Biochemist: The target is the HTH-type transcriptional repressor SmtB from Clostridia.

Target sequence: MNQDDLAVKIFKALGHPVRFKIMKFLCNGPKCVCKLNEEFEYSQANLSQHLRILKDAGLVKNEKVGLEVHYRLYNDNVKNIVDNVEKYVLDYVNNIKETGLV

Starting minibinder sequence: NDKALVMRLTMIVMAFPDEELEYVAEQALDVFGLDKDAVLADFRAEFPDQEEEDVKHPQNVIIFILDEYGDGEQGKELLPILERLLAEVEAQ

Predicted starting complex, target first:
């Protein structure tokens, strides 16, 4: 897979409301699967699907910690991607309010 | 309780390396007496917006089985099987 194909895969993985919320939740640090299930109202099968898509795109990783499995953002660069998107959205919303656009 | 059993099974499944997951799926299907194609059809019906490659992923198949069937006696039967398999994988 070339670099453009990988970049497109990353955007496709982020381009889902549930997966973006998962990424934002993981910005607060690693979470066990049990905590992810508590936070999100989706079935384990649906959550597992979303986590697999994020992992295959290189956005998250998991590890076994004792009897638990924990997910985290792959690295600080991934966290920066999420933070920058949120910052841009905030700037965009503020510009709409200032110009009277809805 | 039965939710704790399904959660424990799910965490074990998620701890397997990817290359083992097809074998783990075969074990789950055997314990529950399920046909893979029938499980996939049920999964597609419940999650129609999922892409085919994600529906077919063996981890997702297993976890769907656990969500639907894992909270009874067959889930209790599966638990020690998966614990032993994971321990064998980790010992390598």
């Amino acid at each position: 897979m070339n670099q453009d194909d990988l970049a497109v895969k990353i955007f496709k993985a982020l381009g889902h409301p549930v997966r973006f919320k998962i990424m934002k939740f993981l910005c607060n640090g690693p979470k066990c699967v049990c905590k992810l299930n508590e936070e999100f109202e989706y079935s384990q099968a649906n959550l597992s699907q979303h986590l697999r898509i994020l992992k295959d795109a290189g956005l998250v990783k998991n590890e076994k910690v004792g009897l638990e499995v924990h997910y985290r953002l792959y690295n600080d660069n991934v966290k920066n991607i999420v933070d920058n998107v949120e910052k841009y959205v905030l700037d965009y919303v503020n510009n709409i309010k200032e110009t009277g656009l809805v | 309780n039965d939710k704790a059993l399904v959660m424990r099974l799910t965490m074990i499944v998620m701890a397997f390396p990817d290359e083992e997951l097809e074998y783990v799926a075969e074990q789950a299907l055997d314990v529950f007496g399920l046909d893979k194609d029938a499980v996939l059809a049920d999964f597609r019906a419940e999650f129609p917006d999922q892409e085919e490659e994600d529906v077919k992923h063996p981890q997702n198949v297993i976890i769907f089985i656990l969500d639907e069937y894992g909270d009874g006696e067959q889930g209790k039967e599966l638990l020690p099987i998966l614990e032993r398999l994971l321990a064998e994988v980790e010992a390598q």

Structural biologist: All the structures and binding effects we discuss are computed predictions, not measurements.

Biochemist: Could F43→Y boost the binder's hold on the target?

Structural biologist: No, binding likely stays level. F43, in the binder's third helix, only grazes the target's A45 and Q49. Tyrosine adds a hydroxyl, and it rests against Q49 and hydrogen bonds to it, but with no clear benefit. The starting design remains our reference, the best design so far.

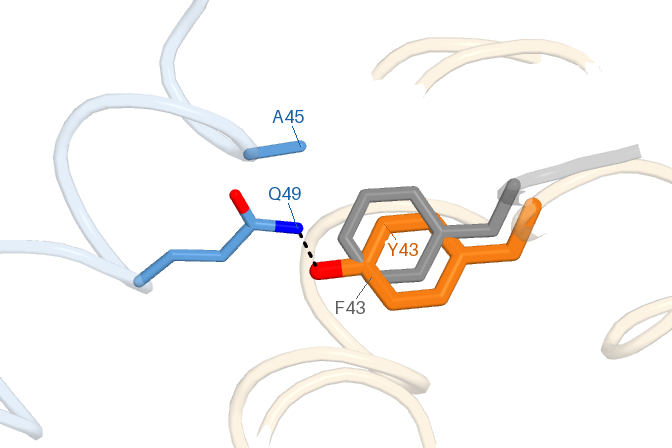
F43→Y, with the old side chain in gray, the new one in orange, and target residues A45 and Q49 in blue. In every panel, a dashed line is a polar contact in that particular model; the discussion ignores those that don't recur across predictions.

Biochemist: Is Q59→G likely to strengthen binding?

Structural biologist: No, it probably weakens it greatly. Q59, in the binder's fifth helix, hydrogen bonds to the target's S48 and R52. Glycine has no side chain to reach them and also tends to loosen helices. Either could matter, but the mutant has no reliable bound model to inspect.

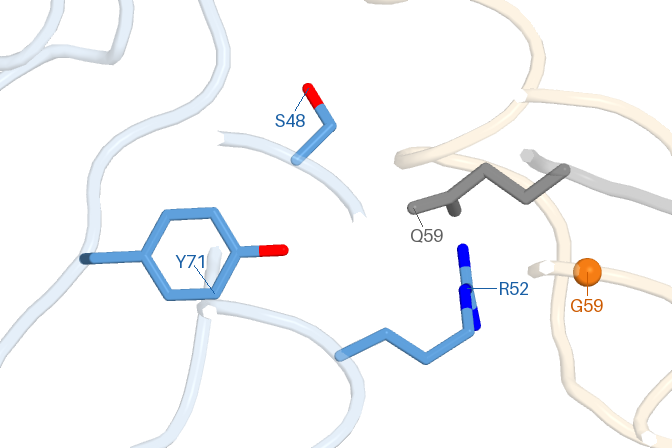
Q59→G beside target residues S48, R52 and Y71.

Biochemist: True or false: Q59→D would cost the binder some binding.

Structural biologist: False; binding is predicted to be retained. Aspartate replaces glutamine's hydrogen bonds with a salt bridge to the target's R52. Elsewhere, binder D18 gains a salt bridge to target K55, while binder N60 loses its hydrogen bond to target S48. These changes may cancel out, and the reference keeps Q59.

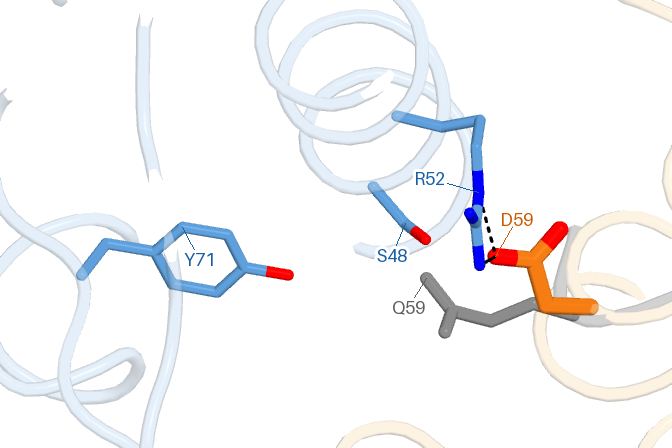
Q59→D beside target residues S48, R52 and Y71.

Biochemist: Is R8→E an upgrade?

Structural biologist: No, a predicted downgrade. R8, in the binder's first helix, lies against the target's L67 and hydrogen bonds to its backbone. Glutamate is shorter, oppositely charged and unable to donate that bond. That may explain the loss, though the mutant's placement on the target is uncertain.

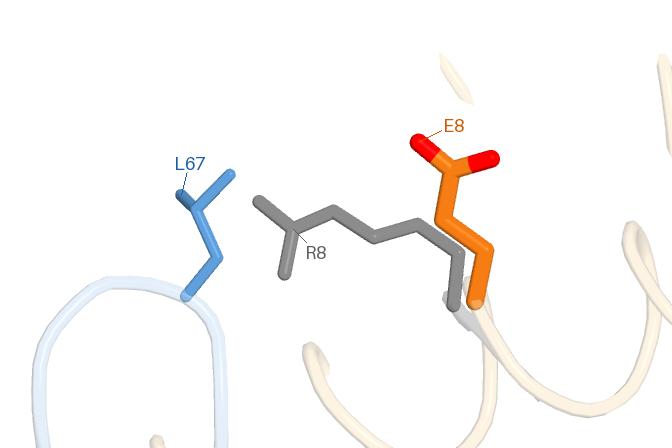
R8→E near target residue L67.

Biochemist: Is binding better after E90→S, or not?

Structural biologist: Not better. It's predicted to be far worse. E90, in the binder's sixth helix, rests against the target's K64 and forms a salt bridge with it. Short, neutral serine would give up that charge pairing, a plausible cause, although no dependable complex emerges to confirm it.

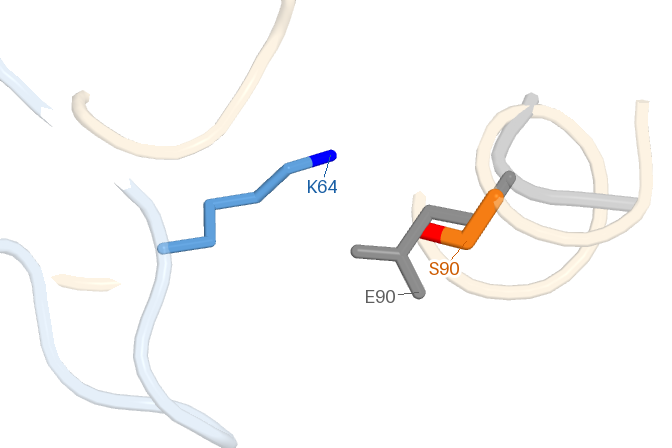
E90→S near target residue K64.

Biochemist: Could M11→Q boost binding?

Structural biologist: Yes, it likely does. Methionine, in the binder's first helix, touches the target's C34 and E68. Glutamine sits against V33 and E68 and adds a hydrogen bond to the backbone of V69. Its amide seems to satisfy a backbone group while keeping a similar reach. This mutant becomes the reference.

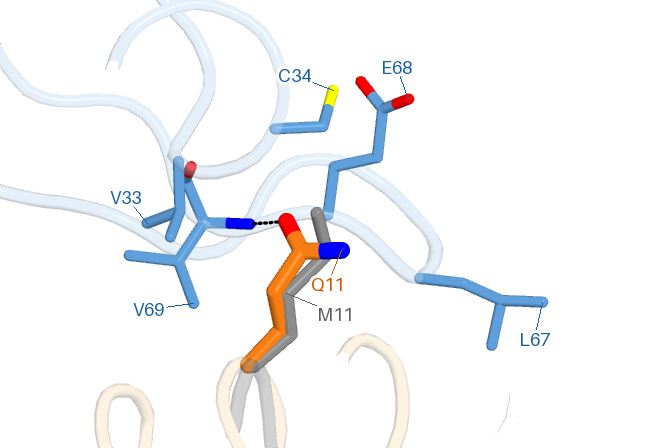
M11→Q among target residues V33, C34, E68 and V69.

Biochemist: Is D18→L likely to strengthen binding?

Structural biologist: No, it probably weakens it severely. D18, in the binder's second helix, makes a salt bridge with the target's R52. Leucine offers that positive charge only hydrocarbon. The mutant can't be placed with confidence, so blaming the missing salt bridge is an inference.

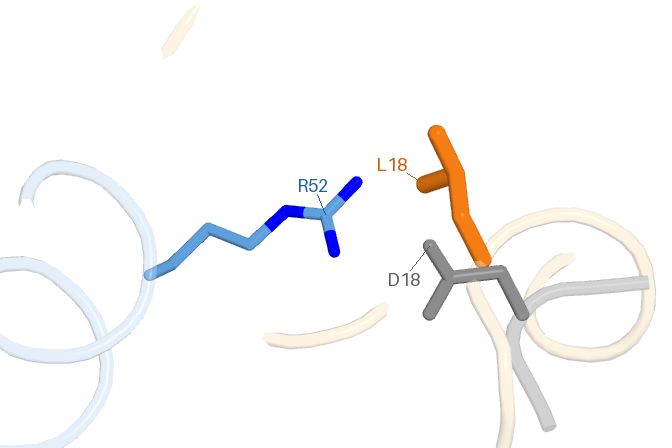
D18→L near target residue R52.

Biochemist: True or false: N1→P would cost some binding.

Structural biologist: False; the predicted binding holds. Neither residue makes lasting contact with the target from the loop at the binder's amino terminus. Binder F47 picks up a contact with target Q49, to no evident advantage, so the reference keeps N1.

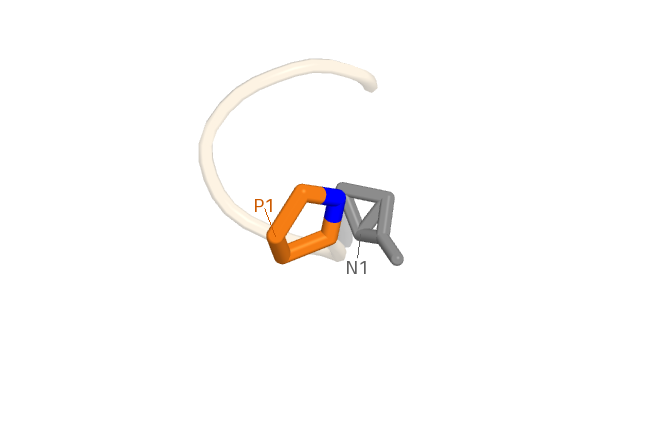
N1→P, with no target residue close enough to be drawn.

Biochemist: Is the double swap F64→I/D67→N an upgrade?

Structural biologist: No, a large predicted downgrade. Both sit in the binder's fifth helix. F64 covers the target's A45, while D67 leans on Q44 and hydrogen bonds to the backbone of Q44 and A45. Isoleucine removes the flat ring, and asparagine removes a negative charge well suited to backbone NH groups. The resulting complex is uncertain, and neither swap can be blamed alone.

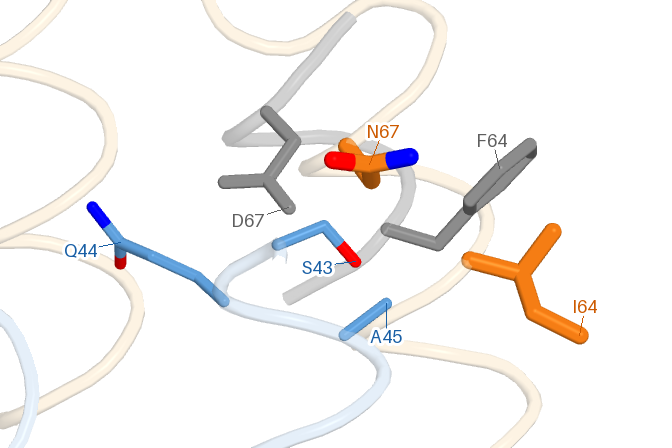
F64→I/D67→N beside target residues S43, Q44 and A45.

Biochemist: Is binding better after Q11→F, or not?

Structural biologist: It's expected to be far worse. Phenylalanine cannot reproduce glutamine's hydrogen bond to the target's V69 backbone, and its rigid ring may be too bulky beside V33 and E68. There is no trustworthy bound arrangement to check that against.

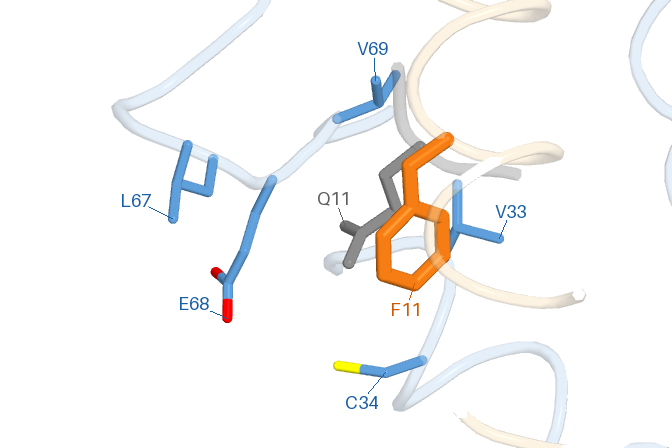
Q11→F among target residues V33, C34, E68 and V69.

Biochemist: Could Q11→L boost binding?

Structural biologist: No, it likely reduces it. Leucine fits against the target's V33 and V69 but lacks the backbone hydrogen bond. Binder R8 also loses its bond to target L67, and binder D18 comes close to the like-charged target D56, though binder Q50 gains a hydrogen bond to target Q49. Methionine, phenylalanine and leucine all trail glutamine, suggesting that its polar tip matters.

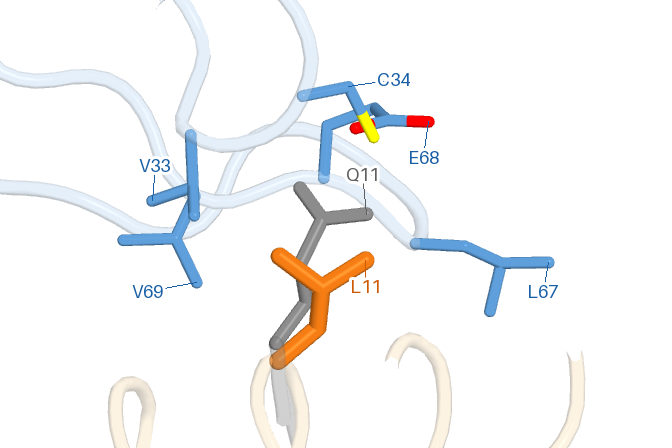
Q11→L among target residues V33, L67, E68 and V69.

Biochemist: Is Q59→Y likely to strengthen binding?

Structural biologist: No, it probably weakens it sharply. In the current reference, Q59 hydrogen bonds to the target's S48; with tyrosine, the binder finds no convincing placement. Since glycine also fares badly and aspartate is tolerated, the position seems to suit a modestly sized polar side chain.

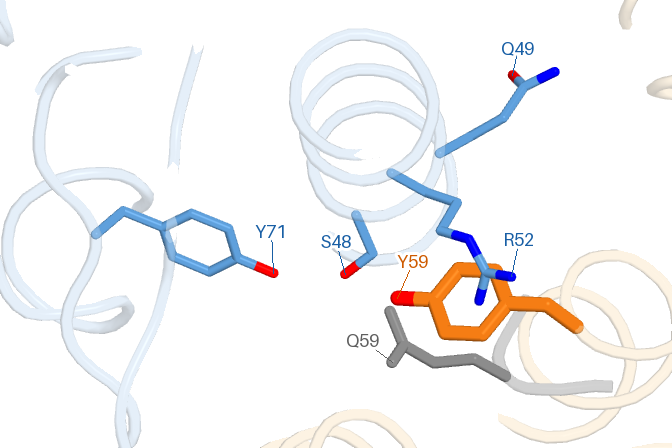
Q59→Y beside target residues S48, Q49, R52 and Y71.

Biochemist: True or false: Q50→F would cost the binder some of its grip.

Structural biologist: False; it's predicted to gain binding. From a binder loop, glutamine contacts just the target's Q49, whereas phenylalanine spreads across N46, Q49, H50 and I53. The broad ring plausibly buries more surface, including nonpolar I53. The gain comes despite binder Q59 losing its hydrogen bond to target S48. F50 joins Q11 in the reference.

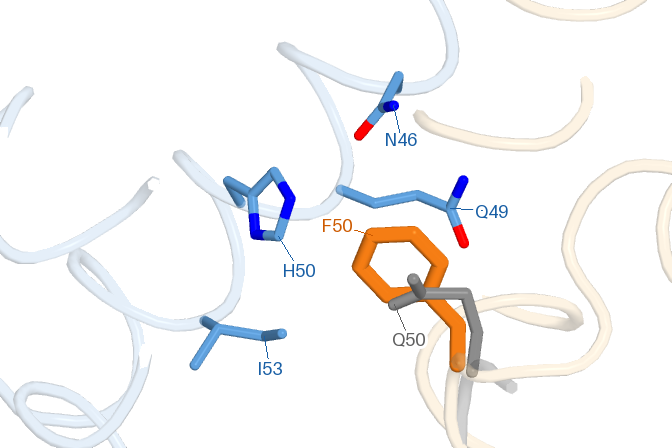
Q50→F beside target residues N46, Q49, H50 and I53.

Biochemist: Is E20→H an upgrade?

Structural biologist: No, more of a sidegrade in the predictions. Neither side chain steadily touches the target from this spot in the binder's second helix. A new contact between binder D67 and target A45 makes little apparent difference, and the reference stands.

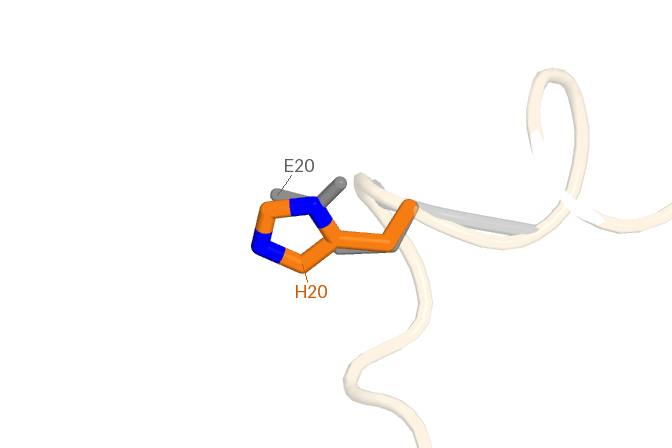
E20→H, with no target residue near enough to be shown.

Biochemist: Is binding better after F50→A, or not?

Structural biologist: Not better; the modelled binding is worse. Alanine only brushes the target's Q49 and gives up the contacts with N46, H50 and I53. Added contacts from binder F47 to target Q49 and binder D67 to target A45 don't compensate. This supports the idea that the ring's coverage matters, and F50 stays.

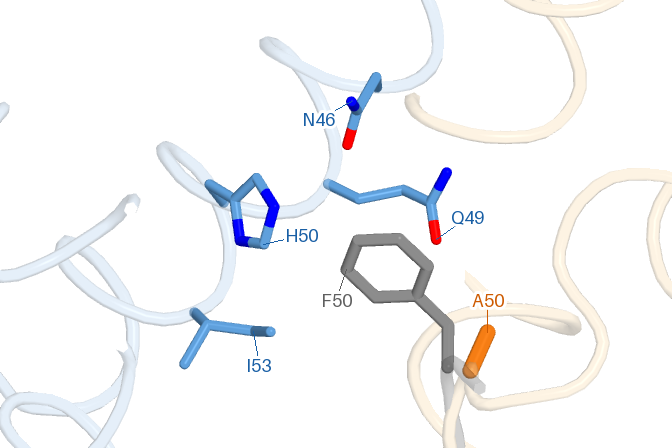
F50→A beside target residues N46, Q49, H50 and I53.

Biochemist: Could F43→H/P80→V boost binding?

Structural biologist: Yes, it likely does. Where F43 rests against the target's Q49, histidine hydrogen bonds to it, and binder F47 gains contact with Q49 too. Position 80 has no steady target contact before or after, though removing proline might stabilize the binder's sixth helix. Neither swap earns the credit alone, especially as tyrosine at 43 also bonds to Q49 without a clear gain. Both enter the reference.

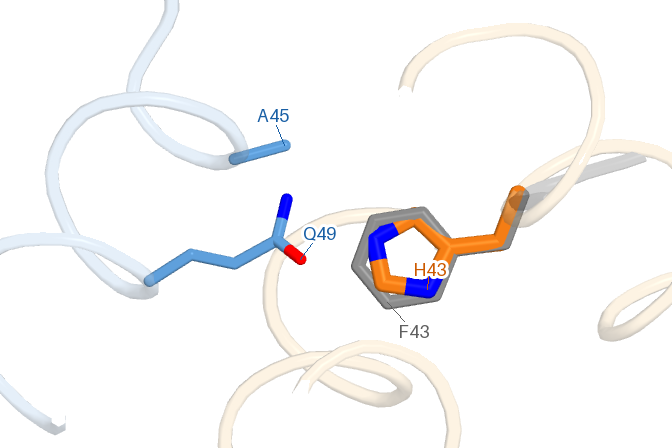
F43→H beside target residues A45 and Q49.

Biochemist: Is I63→Y likely to strengthen binding?

Structural biologist: No, it probably weakens it a great deal. Isoleucine, in the binder's fifth helix, nestles against the target's Q44 and S48; tyrosine lies over A45, S48 and Q49. Binder M7 and M14 gain contacts with target Q44 and Y71, respectively. But M14 loses its backbone hydrogen bond to target N62, binder Q11 leaves target E68, and binder F47 leaves target A45. The larger ring may be pushing the interface out of register.

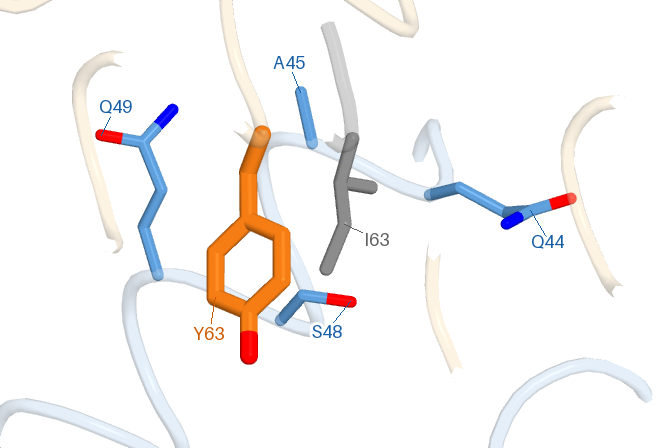
I63→Y among target residues Q44, A45, S48 and Q49.

Biochemist: Which design comes out best overall?

Structural biologist: The one carrying M11→Q/F43→H/Q50→F/P80→V. It is predicted to bind far better than the starting design, and its interface is modelled with confidence.

Final sequence: NDKALVMRLTQIVMAFPDEELEYVAEQALDVFGLDKDAVLADHRAEFPDFEEEDVKHPQNVIIFILDEYGDGEQGKELLVILERLLAEVEAQ

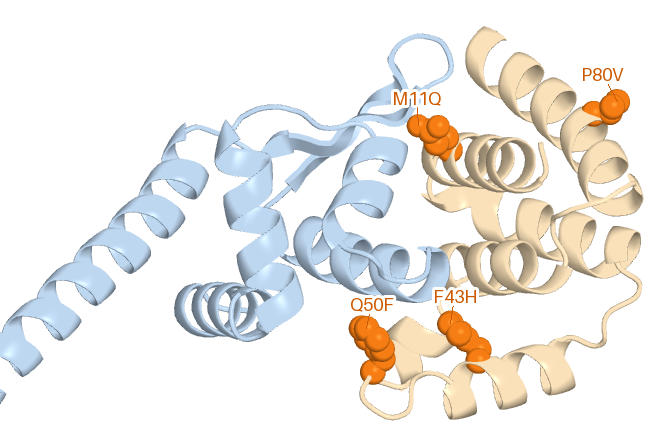
The whole final complex, with the target in pale blue, the binder in pale orange, and side chains that differ from the start as orange spheres.

Biochemist: What does this target want from a binder?

Structural biologist: The predictions favor acidic partners for its positive charges, with binder D18 facing R52 and binder E90 facing K64. They also favor hydrogen bonds to the target's backbone, from arginine at binder position 8 to L67 and from glutamine at 11 to V69. The binder's F64 and D67 are best kept together against target Q44 and A45, although their separate contributions are unresolved.

The preferred size depends on the position. Binder position 50 favors an aromatic ring over target Q49, H50 and I53, position 63 favors compact isoleucine over tyrosine, and position 59 suits glutamine or aspartate near target R52. Histidine at 43 and valine at 80 are favored as a pair.

The predictions argue against nonpolar residues at binder positions 11 and 18, reversing the charge at 8, removing it at 90, trimming 50 to alanine, glycine at 59, and tyrosine at 59 or 63.